Target, the PhnB protein from Algoriphagus (possibly a single domain of it): MKIFPYLNFDGQAEEAFIFYQSIFGGEFEGGINYFKDIQGMEIPEDEQGRVMHVSLRINPHYKIMASDNMPSLGHKLIVGNNNYVSIDADTKEQGQEFFERLSADGVVEMEYQKTFWGAYFASFKDRFGVAWMINYDLKEGES

Starting minibinder, 75 residues: SMSYQEFLRRFPQLVKRLKEARERDDRALLEEAKQERARLAREAADMEEEDADAIAAMLRFLQQMIDDYEEEQRQ

Folding the sequences together gives this model.
């Protein structure tokens, strides 16, 4: 069994996933699938770039996925406060780098910092409104 | 089992039917489209490989259209 995040955007999915690719690396499995490329779809001019499906394969074990809504079909995006994507960083330094890059032009809730329970931790929303947590559990003897 | 190209042919037709049902407030057409979506989902259930995630995304897209219309009806 595997569990992967699936995000929903209001027209920003391509821009967001190119941004995430620049930070995490990886490849788009099957490319970026646009609604306009499905034969028989009637797509308004202002919705031509909307993504039907995108999958960023970060490594053999992890991927993140997304779609855009289509307002012309009555889809409305509601951004809540009840979901986070949590990153468990491989090193303290990777955690700091991910925090700095992902949180740029976003809203920081908790700066990446050492906690009393033995981890470095950050919580924030990125520039696309996606909520993230970054955690790095300190190893034995590490400060 | 259904091919990815056959799914891609039927998907926009179902989108159009759901859009029409909502625009005309046609509950009978909505129910027919819901049944067709359910059938499409069953026919696509054993599609494997690289297409599974895209198929799932398109089925969720159709379900969202249905849910949005039904939510509108409750308001």
């Amino acid at each position: 069994m595997k569990i992967f995040p699936y995000l929903n955007f209001d027209g920003q999915a391509e821009e967001a996933f190119i941004f995430y690719q620049s930070i995490f690396g990886g490849e788009f499995e099957g490319g970026i699938n646009y609604f306009k490329d499905i034969q028989g779809m009637e797509i308004p001019e202002d919705e031509q770039g909307r993504v039907m499906h995108v999958s960023l394969r970060i490594n053999p074990h992890y991927k993140i996925m997304a779609s855009d809504n289509m307002p012309s079909l009555g889809h409305k995006l509601i951004v809540g406060n009840n979901n986070y994507v949590s990153i468990d960083a491989d090193t303290k330094e990777q955690g700091q780098e991910f925090f700095e890059r992902l949180s740029a032009d976003g809203v920081v809730e908790m700066e990446y910092q050492k906690t009393f329970w033995g981890a470095y931790f950050a919580s924030f929303k990125d520039r696309f409104g996606v909520a993230w947590m970054i955690n790095y559990d300190l190893k034995e003897g590490e400060s | 089992s259904m091919s990815y190209q056959e799914f891609l042919r039927r998907f926009p037709q179902l989108v159009k039917r759901l859009k029409e049902a909502r625009e005309r407030d046609d509950r009978a057409l909505l129910e027919e489209a819901k049944q067709e979506r359910a059938r499409l989902a069953r026919e696509a259930a054993d599609m494997e490989e690289e297409d599974a995630d895209a198929i799932a995304a398109m089925l969720r897209f159709l379900q969202q259209m249905i849910d949005d219309y039904e939510e509108e009806q409750r308001q």

The site combines a largely nonpolar patch on the target (Phe35, Ile38, Met41, Met70, Leu73) with neighbouring His75 and strand residues Tyr6, Met52, His53, Lys63 and Met65. The binder meets it with helices 1 and 3. All structures and outcomes here come from computation, and none is measured. Every edit is to the binder, and each variant is compared with the working design, the best so far, beginning with the starting sequence.

## Variant 1

Q: In helix 1, binder Leu8 packs against target Ile38, and Val15 against target Met41 and Leu73. What does p.Leu8Met/p.Val15Leu do?

A: Predicted affinity is lower. Both new side chains keep the same partners, so the contacts do not explain the drop.

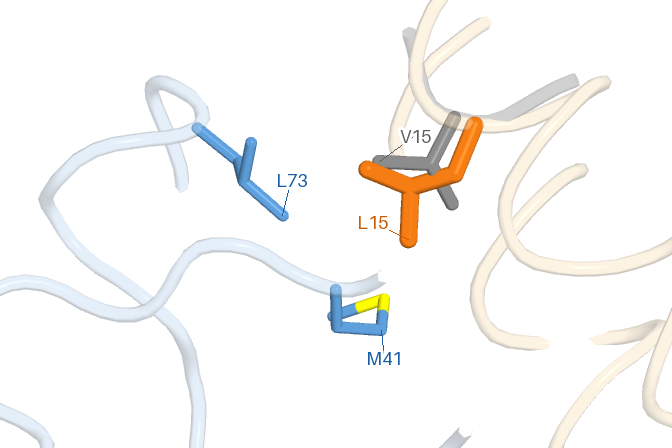
The p.Val15Leu edit beside target Met41 and Leu73, with the old side chain gray, the new one orange and target residues blue. In every panel, a dashed line is a polar contact in that particular model; some don't hold up in repeat predictions, and the text doesn't count them.

## Variant 2

Q: In helix 3, binder Asp53 forms a salt bridge with target Lys63 and touches target Met65, while Gln64 lies against target His75. How does p.Asp53Tyr/p.Gln64His fare?

A: Predicted affinity is about unchanged. Tyr53 packs against target Lys63 and Met65, and His64 hydrogen-bonds to target His75. These contacts may offset the lost salt bridge.

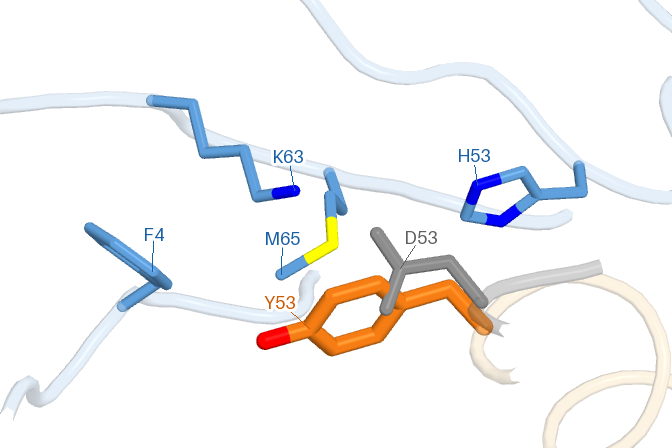
The p.Asp53Tyr edit with target Phe4, His53, Lys63 and Met65.

## Variant 3

Q: Binder Leu8 rests on target Ile38, and nearby Lys16 grazes target Glu42. What follows from p.Leu8Phe/p.Lys16Leu?

A: The variant is disfavored by the calculation. Phe8 only brushes target Ile38 and Gln39, and Leu16 has no lasting contact. The ring may fit less well than leucine, though either edit could be responsible.

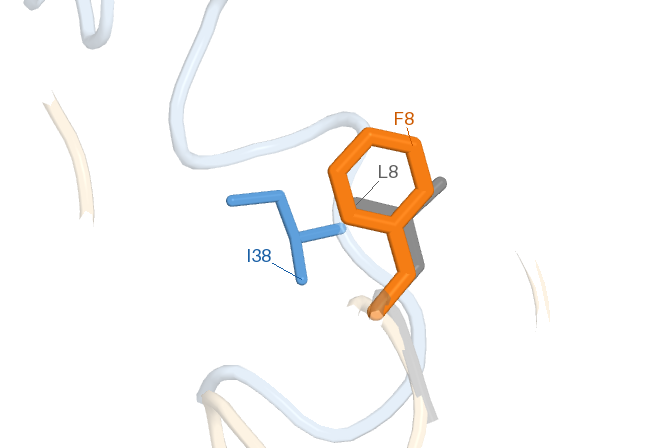
The p.Leu8Phe edit near target Ile38.

## Variant 4

Q: Binder Pro12, in helix 1, meets target loop residues Ile38, Gly40 and Met41. Binder Met65, in helix 3, meets target Leu73 and His75. What about p.Pro12Ala/p.Met65Glu?

A: This is a poorer predicted binder. Ala12 loses target Ile38, although Ala57 gains target Tyr6. Glu65 keeps target Leu73 and hydrogen-bonds to His75, but placing a charge against leucine may cost more than that bond returns.

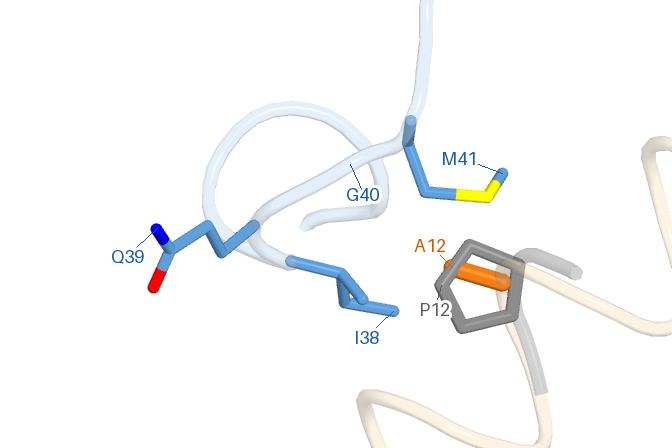
The p.Pro12Ala edit with target Ile38, Gln39, Gly40 and Met41.

## Variant 5

Q: In helix 3, binder Ala57 sits against target His53, and Arg60 against target Tyr6. What is the effect of p.Ala57Asp/p.Arg60Glu?

A: Predicted affinity is far lower, and no reliable binding arrangement emerges. Crowding at position 57, or the added negative charge against the target's strands, could be the cause.

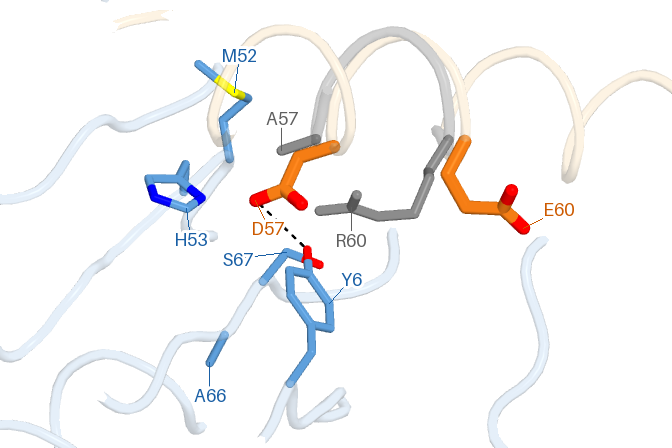
The p.Ala57Asp/p.Arg60Glu edits with target Tyr6, Met52, His53, Ala66 and Ser67.

## Variant 6

Q: Binder Leu8 contacts target Ile38, Val15 contacts target Met41 and Leu73, and Asp68 in helix 3 skims target Gly74, His75 and Lys76. How does p.Leu8His/p.Val15Ile/p.Asp68Thr compare?

A: The calculation finds little difference. His8 keeps target Ile38, Ile15 loses Met41, and Thr68 settles against Gly74. Binder Tyr69 replaces Arg22 in hydrogen-bonding to the target Leu73 backbone. Gains and losses may cancel.

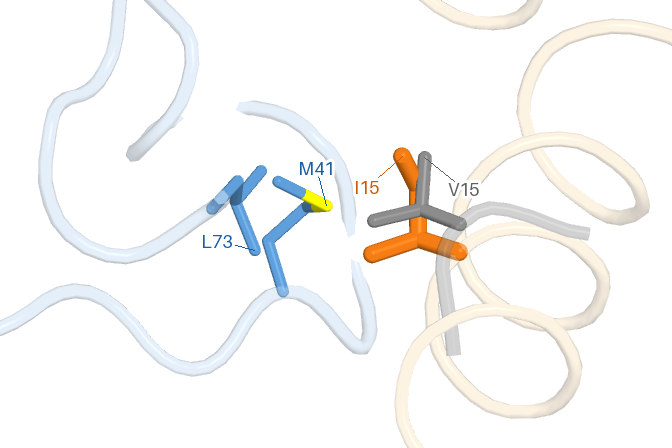
The p.Val15Ile edit beside target Met41 and Leu73.

## Variant 7

Q: Binder Phe61, in helix 3, nestles among target Phe35, Met70, Leu73 and His75, the last two shared with binder Met65. What does p.Phe61Leu/p.Met65Phe do?

A: It is inferior by the score. Leu61 gains a backbone hydrogen bond with target His75 but loses Met70 and Leu73, while Phe65 keeps only Leu73. Binder Val15 and Arg22 also lose target Leu73. Leucine probably underfills the ring's space.

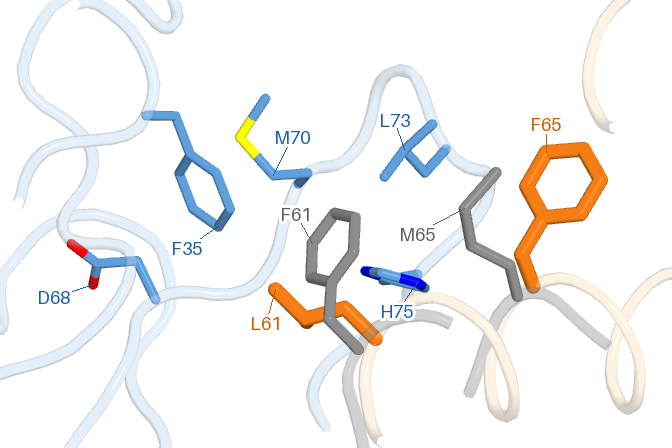
The p.Phe61Leu/p.Met65Phe edits with target Phe35, Asp68, Met70, Leu73 and His75.

## Variant 8

Q: At the same binder positions, which cover target Phe35, Met70, Leu73 and His75, what does p.Phe61Leu/p.Met65Tyr do?

A: The calculation disfavors it. Leu61 reaches only target Phe35 and His75, Tyr65 reaches only Leu73, and binder Arg22 loses its hydrogen bond. Neither ring at 65 seems to compensate for leucine at 61, and both may be liabilities themselves.

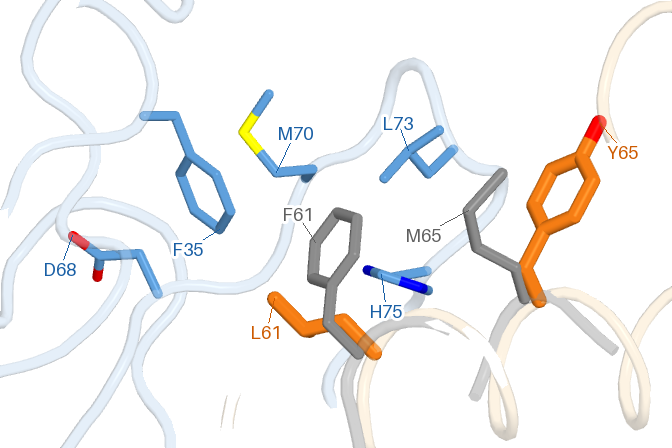
The p.Phe61Leu/p.Met65Tyr edits with target Phe35, Asp68, Met70, Leu73 and His75.

## Variant 9

Q: Binder Asp53 pairs with target Lys63, Arg60 leans on target Tyr6, and Asp68 skims the target's Gly74 loop. What comes of p.Asp53Gly/p.Arg60Thr/p.Asp68Ser?

A: Predicted affinity holds roughly level. The salt bridge and Tyr6 contact disappear, while Ser68 hydrogen-bonds to the target Gly74 backbone. Other contacts come and go, with binder Phe11 gaining target Phe35. The salt bridge again appears replaceable.

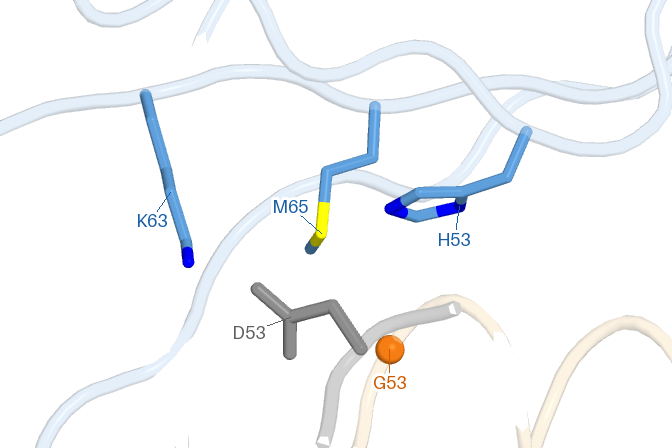
The p.Asp53Gly edit with target His53, Lys63 and Met65.

## Variant 10

Q: Binder Asp46, in helix 2, has no stable target contact, while binder Met65 touches target Leu73 and His75. How does p.Asp46Ser/p.Met65Gln fare?

A: Predicted affinity is higher, and this becomes the working design. Ser46 stays off the interface. Gln65 keeps both partners and adds a backbone hydrogen bond with target His75. Binder Phe61 and Asp68 gain hydrogen bonds to the same loop, Phe11 reaches target Phe35, and Arg22 loses its bond. Neutral glutamine may suit this partly polar spot better than glutamate, though its effect is not isolated.

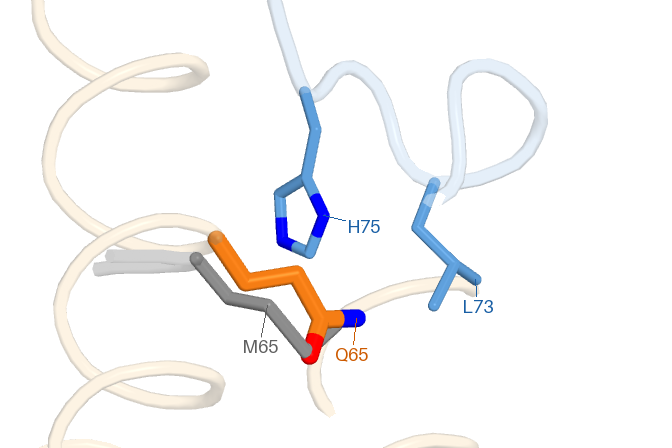
The p.Met65Gln edit with target Leu73 and His75.

## Variant 11

Q: Binder Leu8 touches target Ile38, Asp53 touches target Lys63 and Met65, and Ala57 touches target His53. What happens with p.Leu8Phe/p.Asp53Glu/p.Ala57Ile?

A: The variant is a far poorer predicted binder, with no dependable placement on the target. As in variant 5, Ala57 is enlarged, which suggests a tight space, but Phe8 is also suspect.

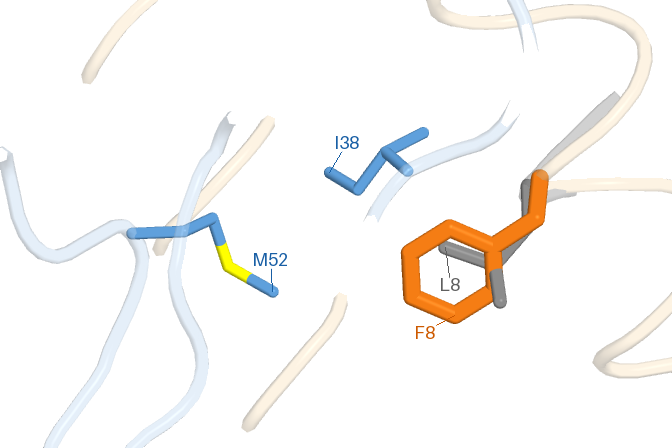
The p.Leu8Phe edit, overlaid on the earlier design's pose, with target Ile38 and Met52.

## Variant 12

Q: Binder Pro12 meets target Ile38, Gly40 and Met41. Binder Asp68 now lies on target Gly74 and hydrogen-bonds to the Lys76 backbone. What about p.Pro12Ala/p.Asp68Ile?

A: The calculation favors it, and both edits join the working design. Ala12 again loses target Ile38. Ile68 packs against target Gly74 and His75, and binder Tyr69 now touches target Leu73 and hydrogen-bonds to its backbone. Nonpolar cover of this loop may outweigh the lost polar bonds and binder Gln64's lost contact with His75. The result also makes Glu65 the likelier problem in variant 4.

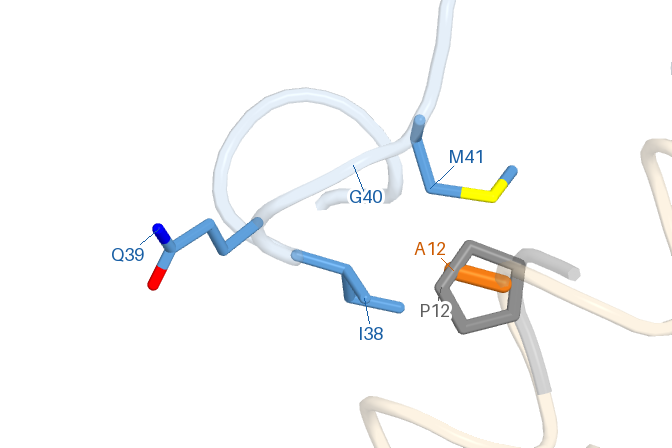
The p.Pro12Ala edit beside target Ile38, Gln39, Gly40 and Met41.

## Variant 13

Q: Binder Asp25 lies in a loop with no lasting target contact. In helix 3, Met58 rests on target Met52, and Arg60 on target Tyr6. What does p.Asp25Ala/p.Met58Ala/p.Arg60Tyr do?

A: It is superior by the score and becomes the working design. Ala58 only grazes target Met52, and neither Ala25 nor Tyr60 holds a contact, so the contacts leave the gain unexplained.

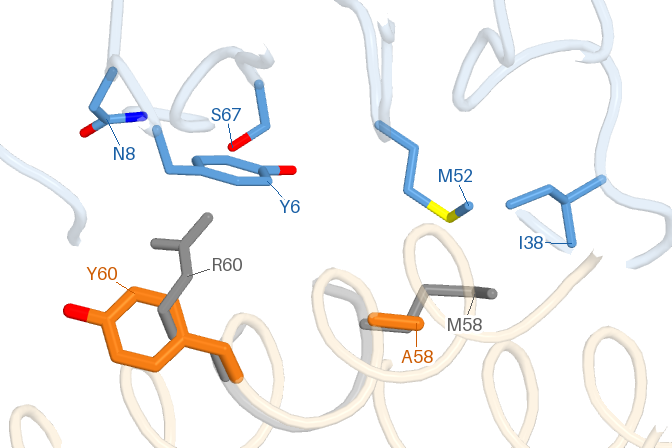
The p.Arg60Tyr/p.Met58Ala edits with target Tyr6, Asn8, Ile38, Met52 and Ser67.

## Variant 14

Q: Binder Ala28 in helix 2 and Ile55 in helix 3 make no consistent target contact. What follows from p.Ala28Arg/p.Ile55Val?

A: Predicted affinity stays about the same, probably because neither replacement engages the target.

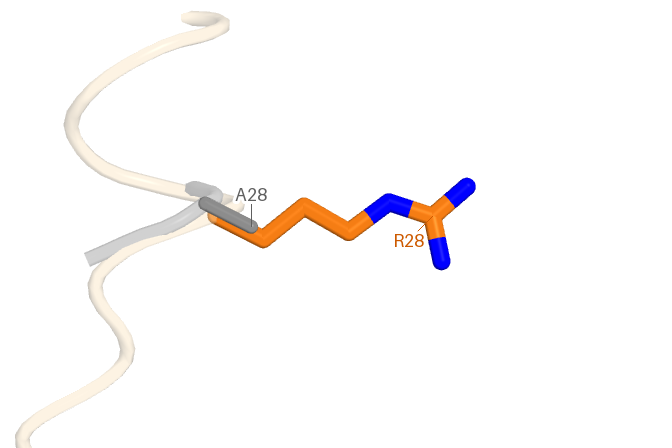
The p.Ala28Arg edit, with no target residue near enough to draw.

## Variant 15

Q: Binder Arg27 in helix 2 and Ile66 in helix 3 also lack stable target contacts. How does p.Arg27Glu/p.Ile66Val compare?

A: The two designs are roughly tied by the score. Both positions remain off the interface, where this charge reversal seems tolerated.

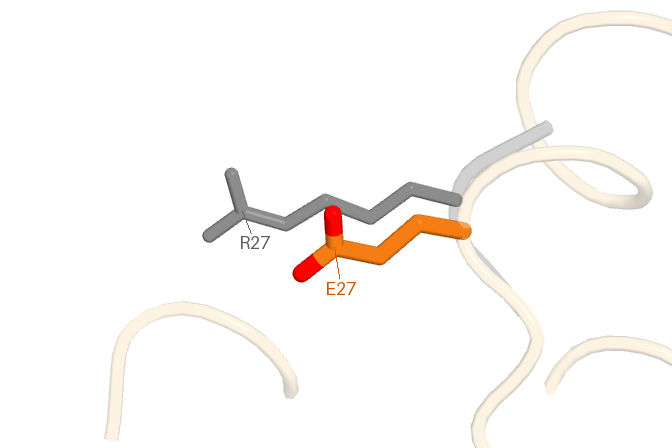
The p.Arg27Glu edit, with no target residue within drawing range.

## Variant 16

Q: In helix 1, binder Phe11 touches target Phe35, Ile38 and Met41, and Ala12 touches target Gly40 and Met41. Binder Ile68 covers target Gly74 and His75. What does p.Phe11Ala/p.Ala12Gly/p.Ile68Arg do?

A: The calculation strongly disfavors it. The binder shifts, Ala11 and Gly12 scarcely reach the target, and Val15, Lys19 and Phe61 each lose nonpolar contact. Arg68 hydrogen-bonds to the target Leu73 backbone, but that probably cannot replace helix 1's packing.

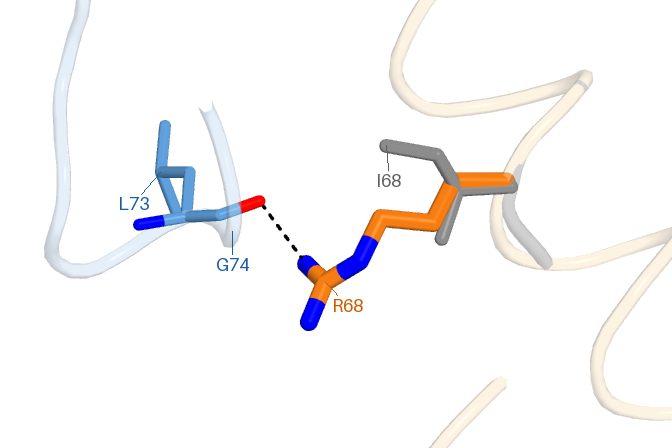
The p.Ile68Arg edit with target Leu73 and Gly74, the old binder overlaid on the new pose.

## Variant 17

Q: Neither binder Arg27 nor Tyr60 holds a target contact. What is the effect of p.Arg27Glu/p.Tyr60Arg?

A: Predicted affinity hardly moves, although Arg60 hydrogen-bonds to target Ser67. Since Glu27 also appears harmless in variant 15, Tyr60 is probably not the main source of variant 13's gain.

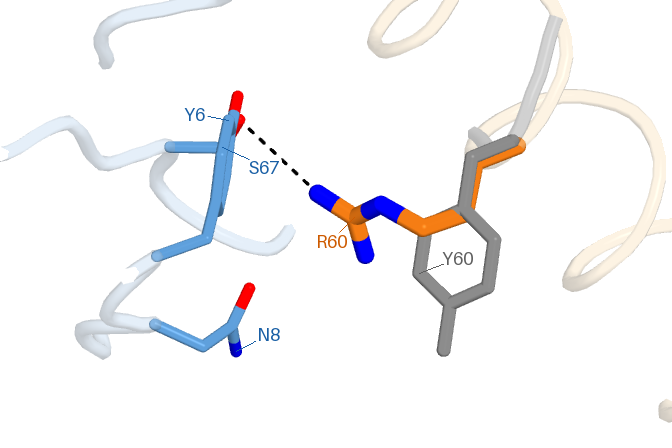
The p.Tyr60Arg edit with target Tyr6, Asn8 and Ser67.

## Variant 18

Q: Binder Phe11 and Phe61 together cover the target's nonpolar patch, and Ala54 in helix 3 touches target His53. How does p.Phe11Leu/p.Ala54Lys/p.Phe61Ala fare?

A: It is far inferior by the score. Leu11 only brushes target Ile38. Ala61 keeps target Phe35 and makes a backbone hydrogen bond with His75, but loses Met70 and Leu73. Lys54 adds target Asn33. Removing both rings probably leaves the patch poorly covered.

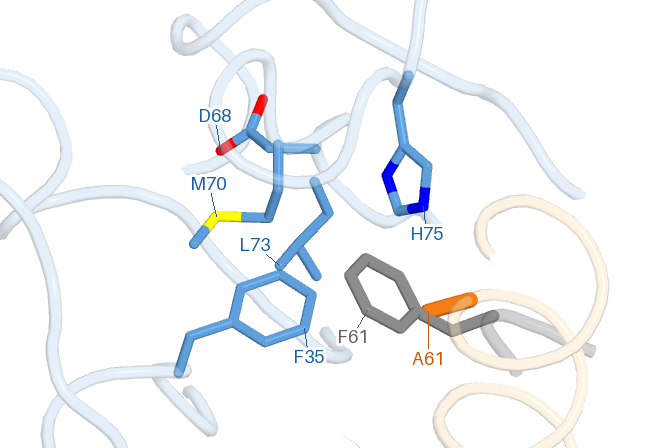
The p.Phe61Ala edit with target Phe35, Asp68, Met70, Leu73 and His75.

## Variant 19

Q: Binder Leu8 lies on target Ile38, and Ile68 on target Gly74 and His75. What comes of p.Leu8Val/p.Ile68Met?

A: Predicted affinity is lower. Both replacements keep their partners, while binder Gln65 loses target Leu73 and Asp53 gains target His53. A looser fit is possible, but the contacts offer no clear explanation.

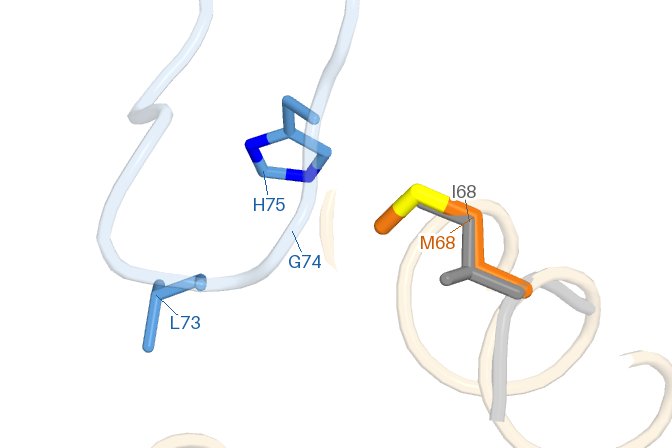
The p.Ile68Met edit with target Leu73, Gly74 and His75.

## The final design

Variant 13 is the best overall and a far better predicted binder than the start, with a confidently modelled interface. It carries p.Pro12Ala/p.Asp25Ala/p.Asp46Ser/p.Met58Ala/p.Arg60Tyr/p.Met65Gln/p.Asp68Ile.

Final sequence: SMSYQEFLRRFAQLVKRLKEARERADRALLEEAKQERARLAREAASMEEEDADAIAAALYFLQQQIDIYEEEQRQ

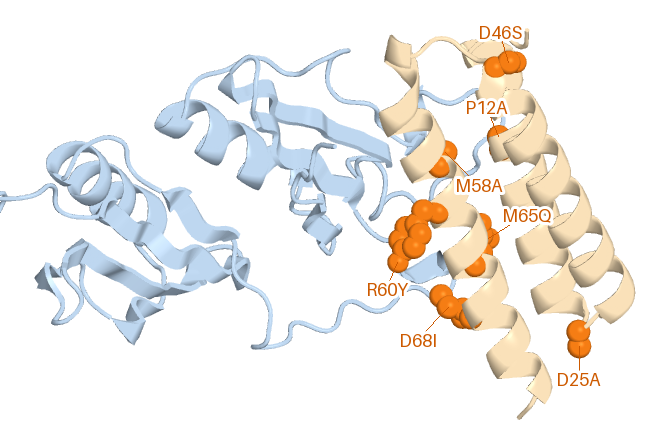
The final complex, with the target pale blue, the binder pale orange and side chains changed from the start as orange spheres.

## What the target wants

Because the edits come in groups, single-position preferences are inferences. The predictions favor aromatic rings at binder positions 11 and 61 to cover target Phe35, Ile38, Met41, Met70 and Leu73. Leu8, Val15 and a small residue at 12 complete helix 1's nonpolar face.

Around target Leu73, Gly74 and His75, they favor neutral, polar glutamine at binder position 65 and branched, nonpolar isoleucine at 68, supported by Tyr69. Against target His53, they favor keeping binder position 57 small. Binder positions 53 and 60 are more permissive.

The changes to avoid, by these predictions, are shrinking binder Phe11 or Phe61, enlarging Ala57, placing phenylalanine at 8, and putting glutamate or an aromatic ring at 65. An added hydrogen bond does not appear to make up for lost packing on the nonpolar patch.